User: An isoleucine on a loop of my target, an adhesin domain-containing protein, sits among several side chains of a 70-residue minibinder. What surrounds it?

Target: MNGTYNITMQTPVGMEKGTITFSQTGDVLSGSMNILRSSNVFSDGKVEGNAFEFSGEIKKLITKIPFTAKGMIDGDLLTAVADTKYGNLKIKGNRA

Starting binder: GKWRRAKAKVLVPISKNVKIRPGDIVEYRVDEDDDNIVYVRFGGEEYEFNKDDRSFFILELALDEVEEDN

Predicted complex (target, then binder):
Amino acid sequence: MNGTYNITMQTPVGMEKGTITFSQTGDVLSGSMNILRSSNVFSDGKVEGNAFEFSGEIKKLITKIPFTAKGMIDGDLLTAVADTKYGNLKIKGNRA
Amino acid sequence: GKWRRAKAKVLVPISKNVKIRPGDIVEYRVDEDDDNIVYVRFGGEEYEFNKDDRSFFILELALDEVEEDN
């Protein structure tokens, strides 16, 4: 699932655009996510089949919002949900 | 803490009767003694939030920090 995906994230205040870049080694997933003016690098993500999981932290003005993203790749299509303590944020994307 | 500025990127309520519009500027500051308390100034009024409030989470998502280079 290596590559960069252009994503949108549904938030309570509207749709946000960003990117996810994946670099897969075996069942370990590394990469970055750029969303909400926040950049998140991960190196301990997981892959099982076409499913993936990684964690990060969205940095806003004052608060830091930890999240776990779980999703799937189907060809060029990415779908995921970022789970936070304030609810989940749906993510959709396409390979760039 | 020190007052900092943020700009709204979307319409968002700050109270029951007041909405912040895209492009509006607010000021915000964390309380000096309790870092869970945040103050926001808009339209000549001051509003108090707890960092754990969902209303503050929503408000914060609608704001971007204003850097000194703009």
């Amino acid at each position: 699932m290596n590559g960069t995906y252009n994503i949108t994230m549904q938030t309570p205040v509207g749709m946000e655009k960003g990117t996810i870049t994946f670099s897969q080694t075996g069942d370990v997933l590394s990469g970055s996510m750029n969303i909400l003016r926040s950049s998140n690098v991960f190196s301990d993500g997981k892959v099982e089949g076409n499913a993936f999981e990684f964690s990060g932290e969205i940095k806003k003005l004052i608060t830091k919002i930890p999240f776990t993203a779980k999703g799937m790749i189907d060809g060029d299509l990415l779908t995921a949900v970022a789970d936070t303590k304030y609810g989940n944020l749906k993510i959709k994307g396409n390979r760039a | 803490g020190k007052w900092r500025r943020a700009k709204a990127k979307v319409l968002v309520p700050i109270s029951k009767n007041v909405k912040i519009r895209p492009g509006d500027i607010v000021e915000y500051r964390v309380d000096e003694d309790d870092d869970n308390i945040v103050y926001v100034r808009f339209g000549g009024e001051e509003y108090e939030f707890n960092k754990d409030d969902r209303s503050f989470f929503i408000l914060e998502l609608a704001l971007d920090e204003v850097e000194e280079d703009n």

Model: That is target Ile62, enclosed by binder Tyr28, Val30, Val38, Lys51 and Phe56. Binder Glu60 hydrogen-bonds along the same target loop, from Lys60 to Thr63. All structures and binding effects here are computed predictions, not measurements. The best design so far, initially this one, serves as the reference for each set of binder edits.

User: Does the variant with valine 38 to methionine, glutamate 60 to aspartate and alanine 62 to methionine bind less well than the reference?

Model: Yes, it is predicted to bind less well. In the reference, Val38 touches target Ile62, Ala62 touches target Val13, and Glu60 holds the loop. The larger methionines may crowd these contacts, but no reliable pose emerges to show it.

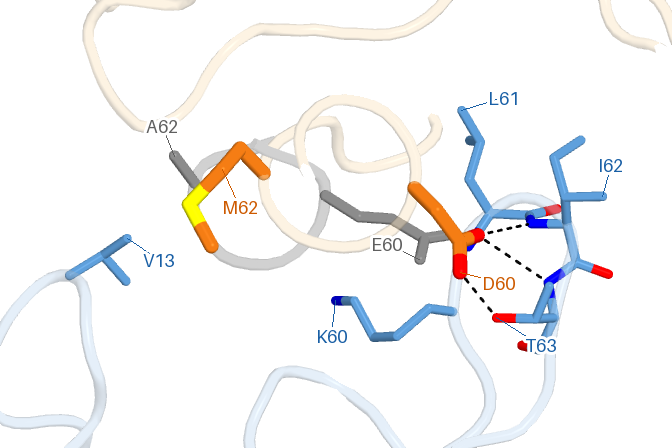
Binder edits to Asp60 and Met62 (old side chains gray, new orange) near target Val13 and Lys60 to Thr63 (blue). The close-ups each come from a single predicted structure, whose polar contacts are dashed; the discussion ignores those that don't recur across predictions.

User: Would the variant with tyrosine 39 to leucine, glutamate 60 to proline and aspartate 64 to glutamate bind the target better or worse than the reference?

Model: Neither; the prediction is about the same. Pro60 loses the side-chain hydrogen bonds but keeps the backbone bond to target Lys60 and meets target Ile65. Glu64 retains the salt bridge to that lysine, and position 39 makes no lasting contact. New packing elsewhere may compensate.

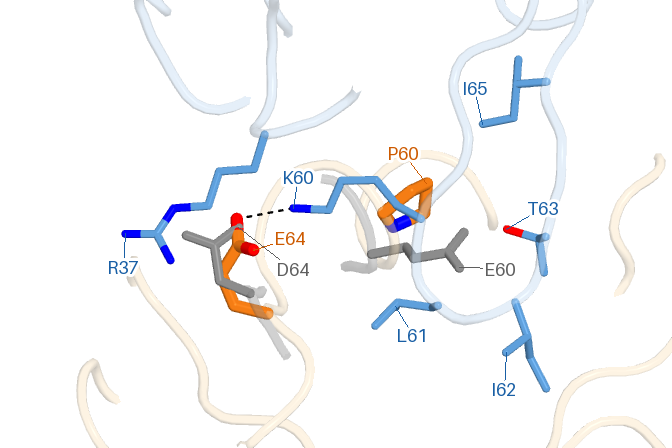
Binder edits to Pro60 and Glu64 near target Arg37, Lys60 and Ile65.

User: What would you expect from lysine 51 to arginine and phenylalanine 56 to lysine?

Model: Much weaker predicted binding. Both original residues rest against target Ile62 and Thr63, and the variant cannot be placed confidently. A charge at helix position 56 plausibly suits that isoleucine poorly.

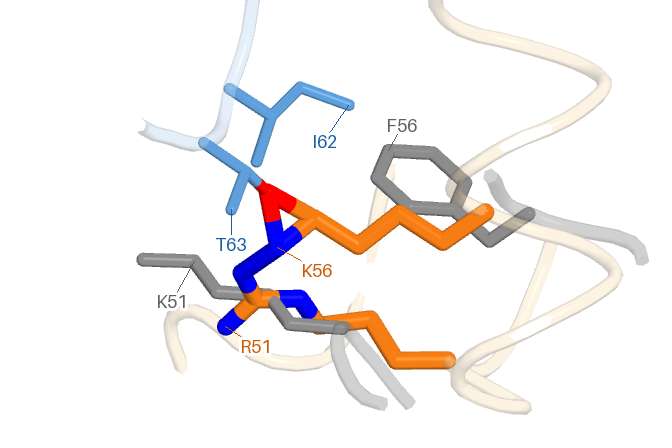
Binder edits to Arg51 and Lys56 near target Ile62 and Thr63.

User: Do phenylalanine 56 to tyrosine, glutamate 60 to aspartate and aspartate 64 to asparagine weaken binding?

Model: Yes, greatly, according to the prediction. Neutral Asn64 cannot keep the salt bridge to target Lys60. The other edits alter residues holding the target loop, however, and without a dependable structure the cause stays open.

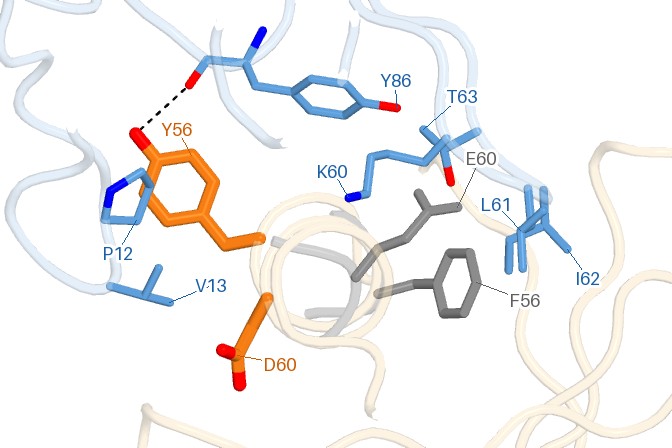
Binder edits to Asp60 and Tyr56 near target Lys60 to Thr63.

User: Is binding better or worse with lysine 51 to tyrosine and phenylalanine 57 to tyrosine?

Model: It is modelled as about the same. Tyr51 keeps only the contact with target Thr63, while binder Asp52 takes over backbone bonding to target Tyr86. Tyr57 lies against target Ile65 and Tyr86 as phenylalanine does.

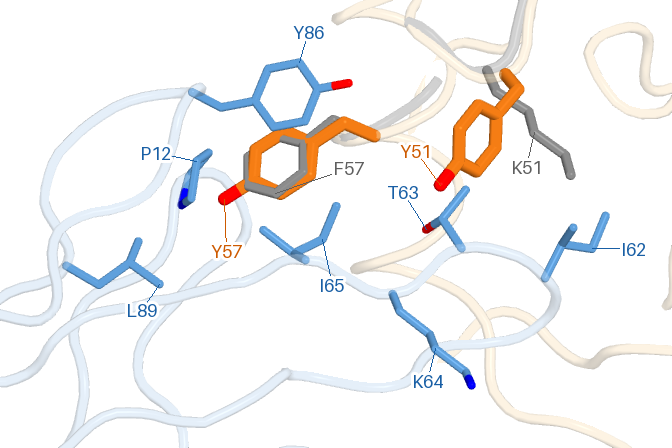
Binder edits to Tyr57 and Tyr51 near target Thr63, Ile65 and Tyr86.

User: What should phenylalanine 57 to glutamate and glutamate 60 to asparagine do to binding?

Model: They are expected to weaken it. No pose is trustworthy, but Glu57 puts a charge where a ring covers target Ile65 and Tyr86, and Asn60 removes the carboxylate holding the loop. Either could hurt.

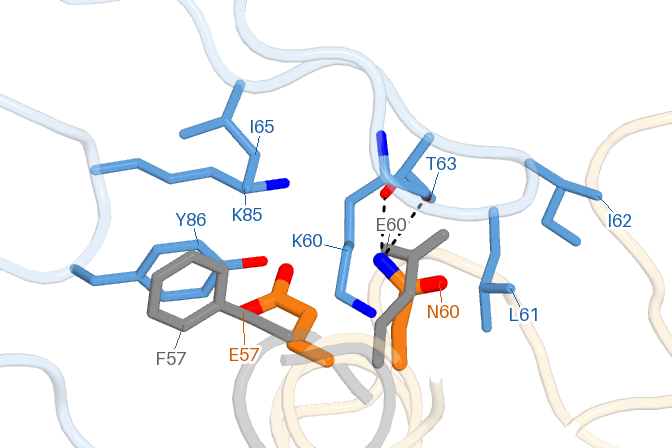
Binder edits to Asn60 and Glu57 near target Thr63, Ile65 and Tyr86.

User: Does the variant with glycine 1 to serine and aspartate 64 to glutamate bind less well?

Model: No, about as well in the prediction. Position 1 has no steady contact either way. Glu64 pairs with target Arg37 instead of Lys60, suggesting that either acid can find a positive partner here.

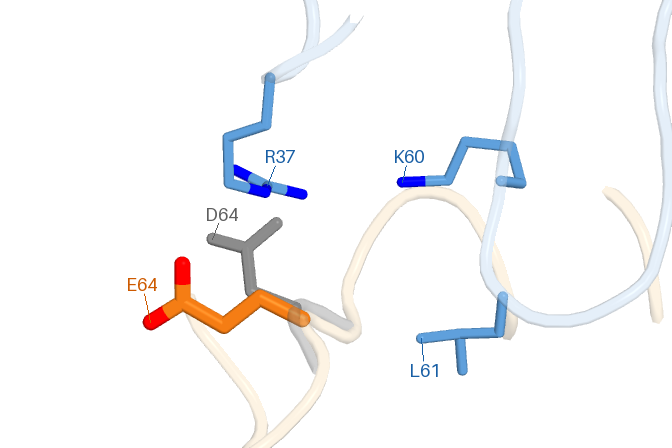
The binder edit to Glu64 near target Arg37 and Lys60.

User: Would arginine 54 to tyrosine with alanine 62 to phenylalanine bind better or worse?

Model: Worse than the reference, as computed. Arg54 originally hydrogen-bonds to the backbone of target Tyr86, and Ala62 sits against target Val13. A ring may not fit in alanine's space, though the variant's placement is uncertain.

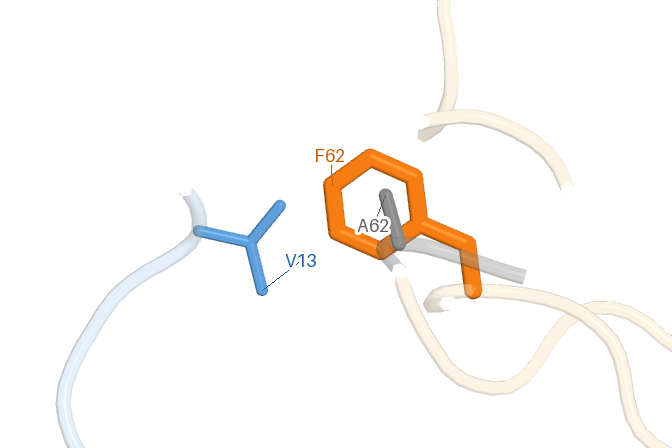
The binder edit to Phe62 near target Val13.

User: What do you expect from lysine 9 to tryptophan, phenylalanine 57 to tryptophan and leucine 61 to threonine?

Model: Probably no change in predicted binding. Trp9 trades a salt bridge with target Glu16 for broader packing, Trp57 adds target Pro12, and Thr61 still touches target Pro12 and Leu36. Backbone hydrogen bonds lost elsewhere may offset the gains.

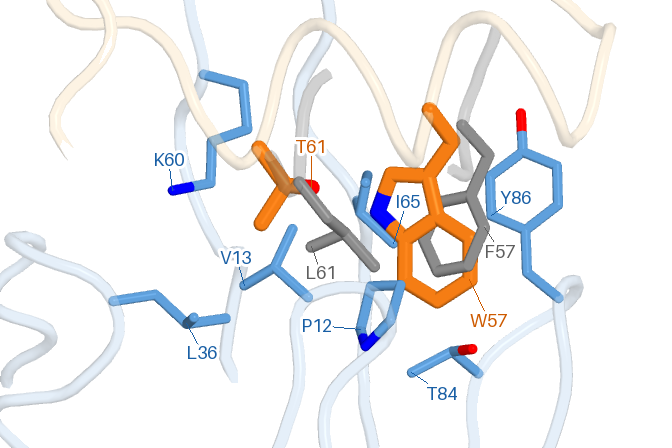
Binder edits to Thr61 and Trp57 near target Pro12, Leu36 and Tyr86.

User: Do phenylalanine 57 to glutamate and glutamate 60 to serine reduce binding?

Model: Yes, the predicted loss is large. No convincing complex forms. Glutamate again replaces the ring against target Ile65 and Tyr86, and serine is probably too short to reproduce the hydrogen bonds to the loop.

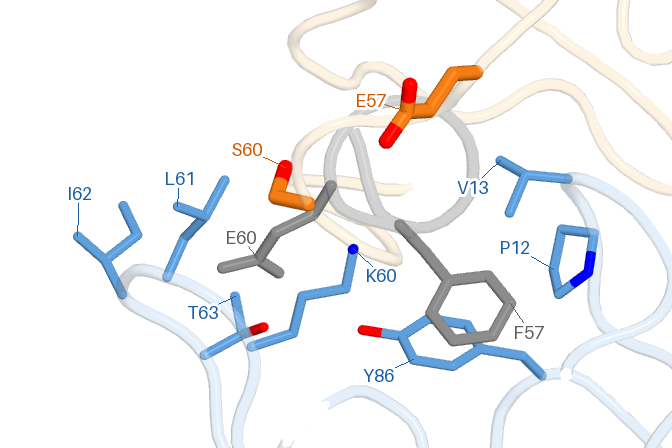
Binder edits to Ser60 and Glu57 near target Lys60 to Thr63 and Tyr86.

User: Would alanine 6 to isoleucine and phenylalanine 56 to methionine help or hurt?

Model: They hurt predicted binding. Position 6 loses its contact with target Leu61, and Met56 only grazes target Ile62 and Thr63. A flexible chain may fill this space less well than a ring.

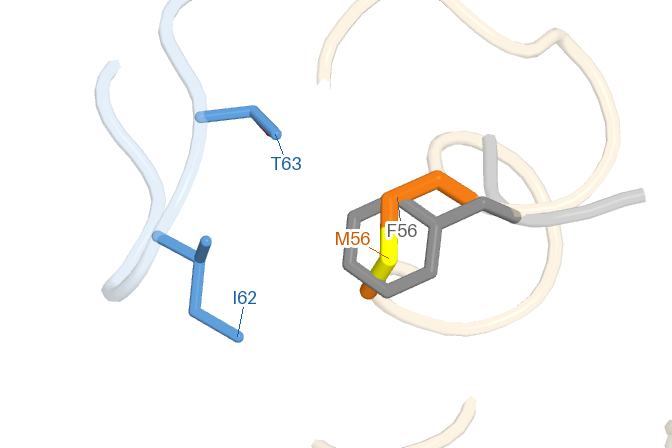
The binder edit to Met56 near target Ile62 and Thr63.

User: What might arginine 4 to lysine and leucine 61 to alanine do?

Model: Binding is expected to weaken. Arg4 only brushes the target, whereas binder Leu61 lies against target Pro12 and Leu36. Losing that hydrophobic bulk seems the likelier cause, though the new contacts are unresolved.

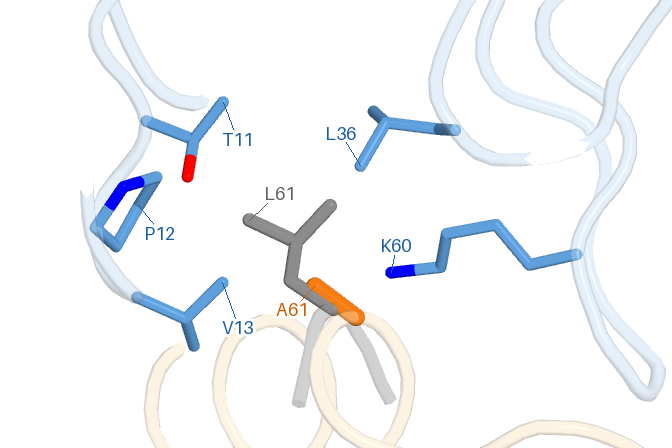
The binder edit to Ala61 near target Pro12 and Leu36.

User: Does the variant with tyrosine 28 to phenylalanine and arginine 54 to tyrosine bind less well?

Model: No, it is predicted to bind better, and becomes the reference. Phe28, on a strand, still contacts target Leu61 and Ile62 without the hydroxyl. Tyr54 exchanges a hydrogen bond for packing against target Tyr86, and binder Asp64 gains a salt bridge to target Arg37. Neither edit is isolated, but Phe62 now looks the likelier problem in the earlier Tyr54 variant.

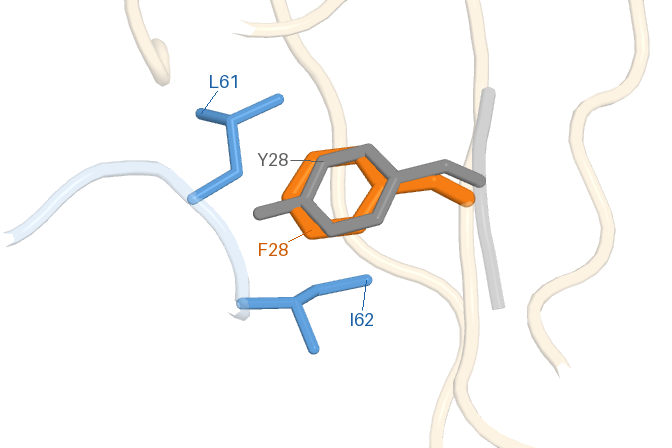
The binder edit to Phe28 near target Leu61 and Ile62.

User: Is binding better or worse with phenylalanine 28 to aspartate and isoleucine 58 to leucine?

Model: Worse than the new reference, as modelled. Asp28 keeps target Ile62 but loses target Leu61, and its charge probably suits these hydrophobic residues poorly. Leu58 touches target Val13 in addition to Pro12.

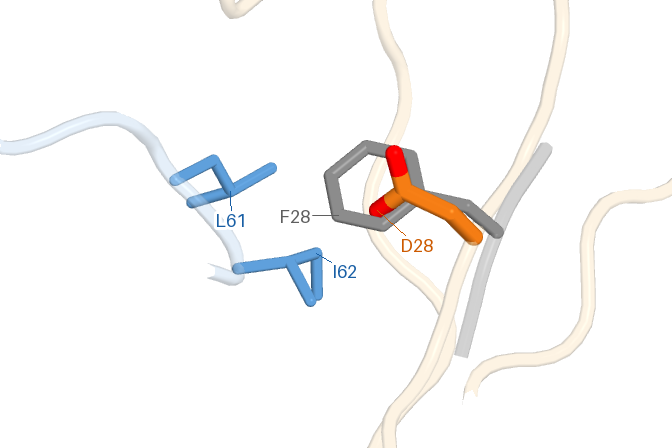
The binder edit to Asp28 near target Leu61 and Ile62.

User: What would phenylalanine 56 to lysine and aspartate 64 to glutamate do?

Model: Sharply weaken predicted binding. In the reference, Phe56 touches target Thr63 and Asp64 pairs with target Arg37; the variant has no settled pose. Since Glu64 is tolerated in earlier variants, suspicion falls on Lys56.

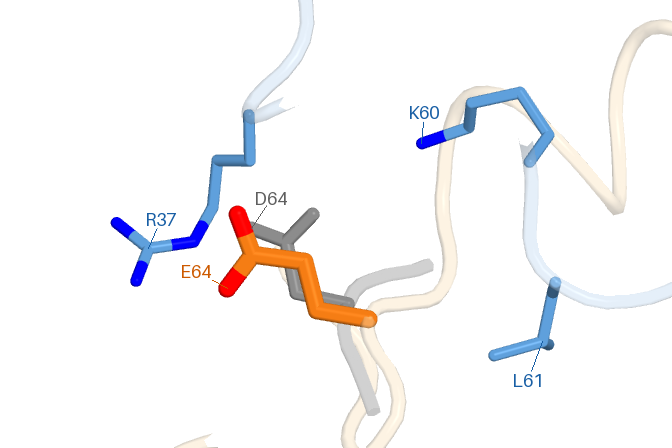
The binder edit to Glu64 near target Arg37 and Lys60.

User: Do phenylalanine 56 to tyrosine, phenylalanine 57 to valine and glutamate 60 to aspartate weaken binding?

Model: No, predicted binding is far better, and this becomes the reference. Tyr56 meets target Ile62 rather than Thr63, while Val57 trades target Ile65 for Thr63 and keeps Tyr86. Asp60 preserves the loop hydrogen bonds with a shorter side chain. Smaller residues may let the helix seat more snugly. Tyr56 and Asp60 also occur together in a much poorer variant, so their effect seems to depend on the rest of the design.

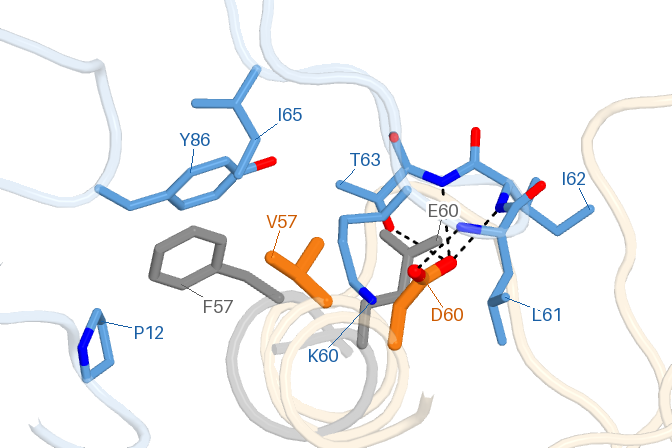
Binder edits to Asp60 and Val57 near target Lys60 to Thr63 and Tyr86.

User: Would aspartate 64 to asparagine with glutamate 68 to proline bind better or worse?

Model: Far worse in the prediction, so the reference stays. Asp64 forms salt bridges with target Arg37 and Lys60, while Glu68 has no stable contact. The variant's pose is unreliable; lost charge is a plausible cause, though proline could also disturb the backbone.

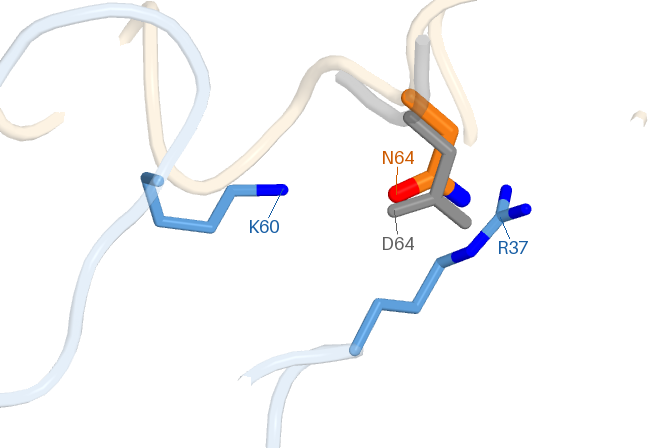
The binder edit to Asn64 near target Arg37 and Lys60.

User: Which design is best overall, and what does this target want?

Model: The best carries Phe28, Tyr54, Tyr56, Val57 and Asp60. It is predicted to bind far better than the start, with a confidently modelled interface.

Final binder: GKWRRAKAKVLVPISKNVKIRPGDIVEFRVDEDDDNIVYVRFGGEEYEFNKDDYSYVILDLALDEVEEDN

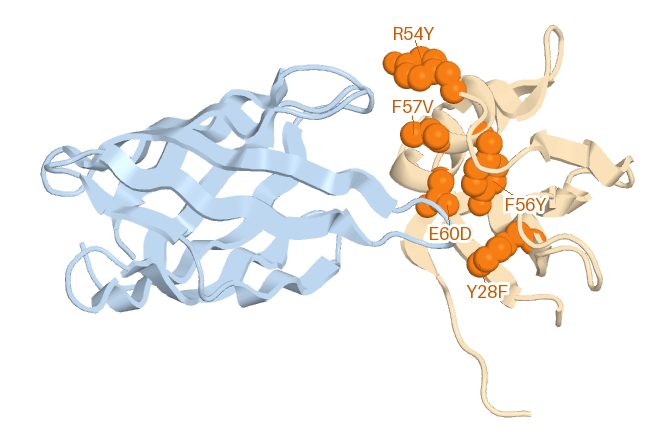
The final complex, with the target pale blue, the binder pale orange and changed side chains as orange spheres.

The predictions favor a hydrophobic cradle for target Ile62, built from binder Phe28, Val30, Val38 and an aromatic ring at 56. They favor aspartate at binder position 60 to hydrogen-bond along that loop, in combination with Val57 and Tyr54 against target Tyr86. Binder Leu61 adds nonpolar packing, and an acid at 64 complements target Arg37 and Lys60.

They disfavor variants with charge in the packing positions (binder Asp28, Lys56 or Glu57), bulky residues at 62, alanine at 61 or asparagine at 64. Every variant combines edits, so these individual preferences remain inferences.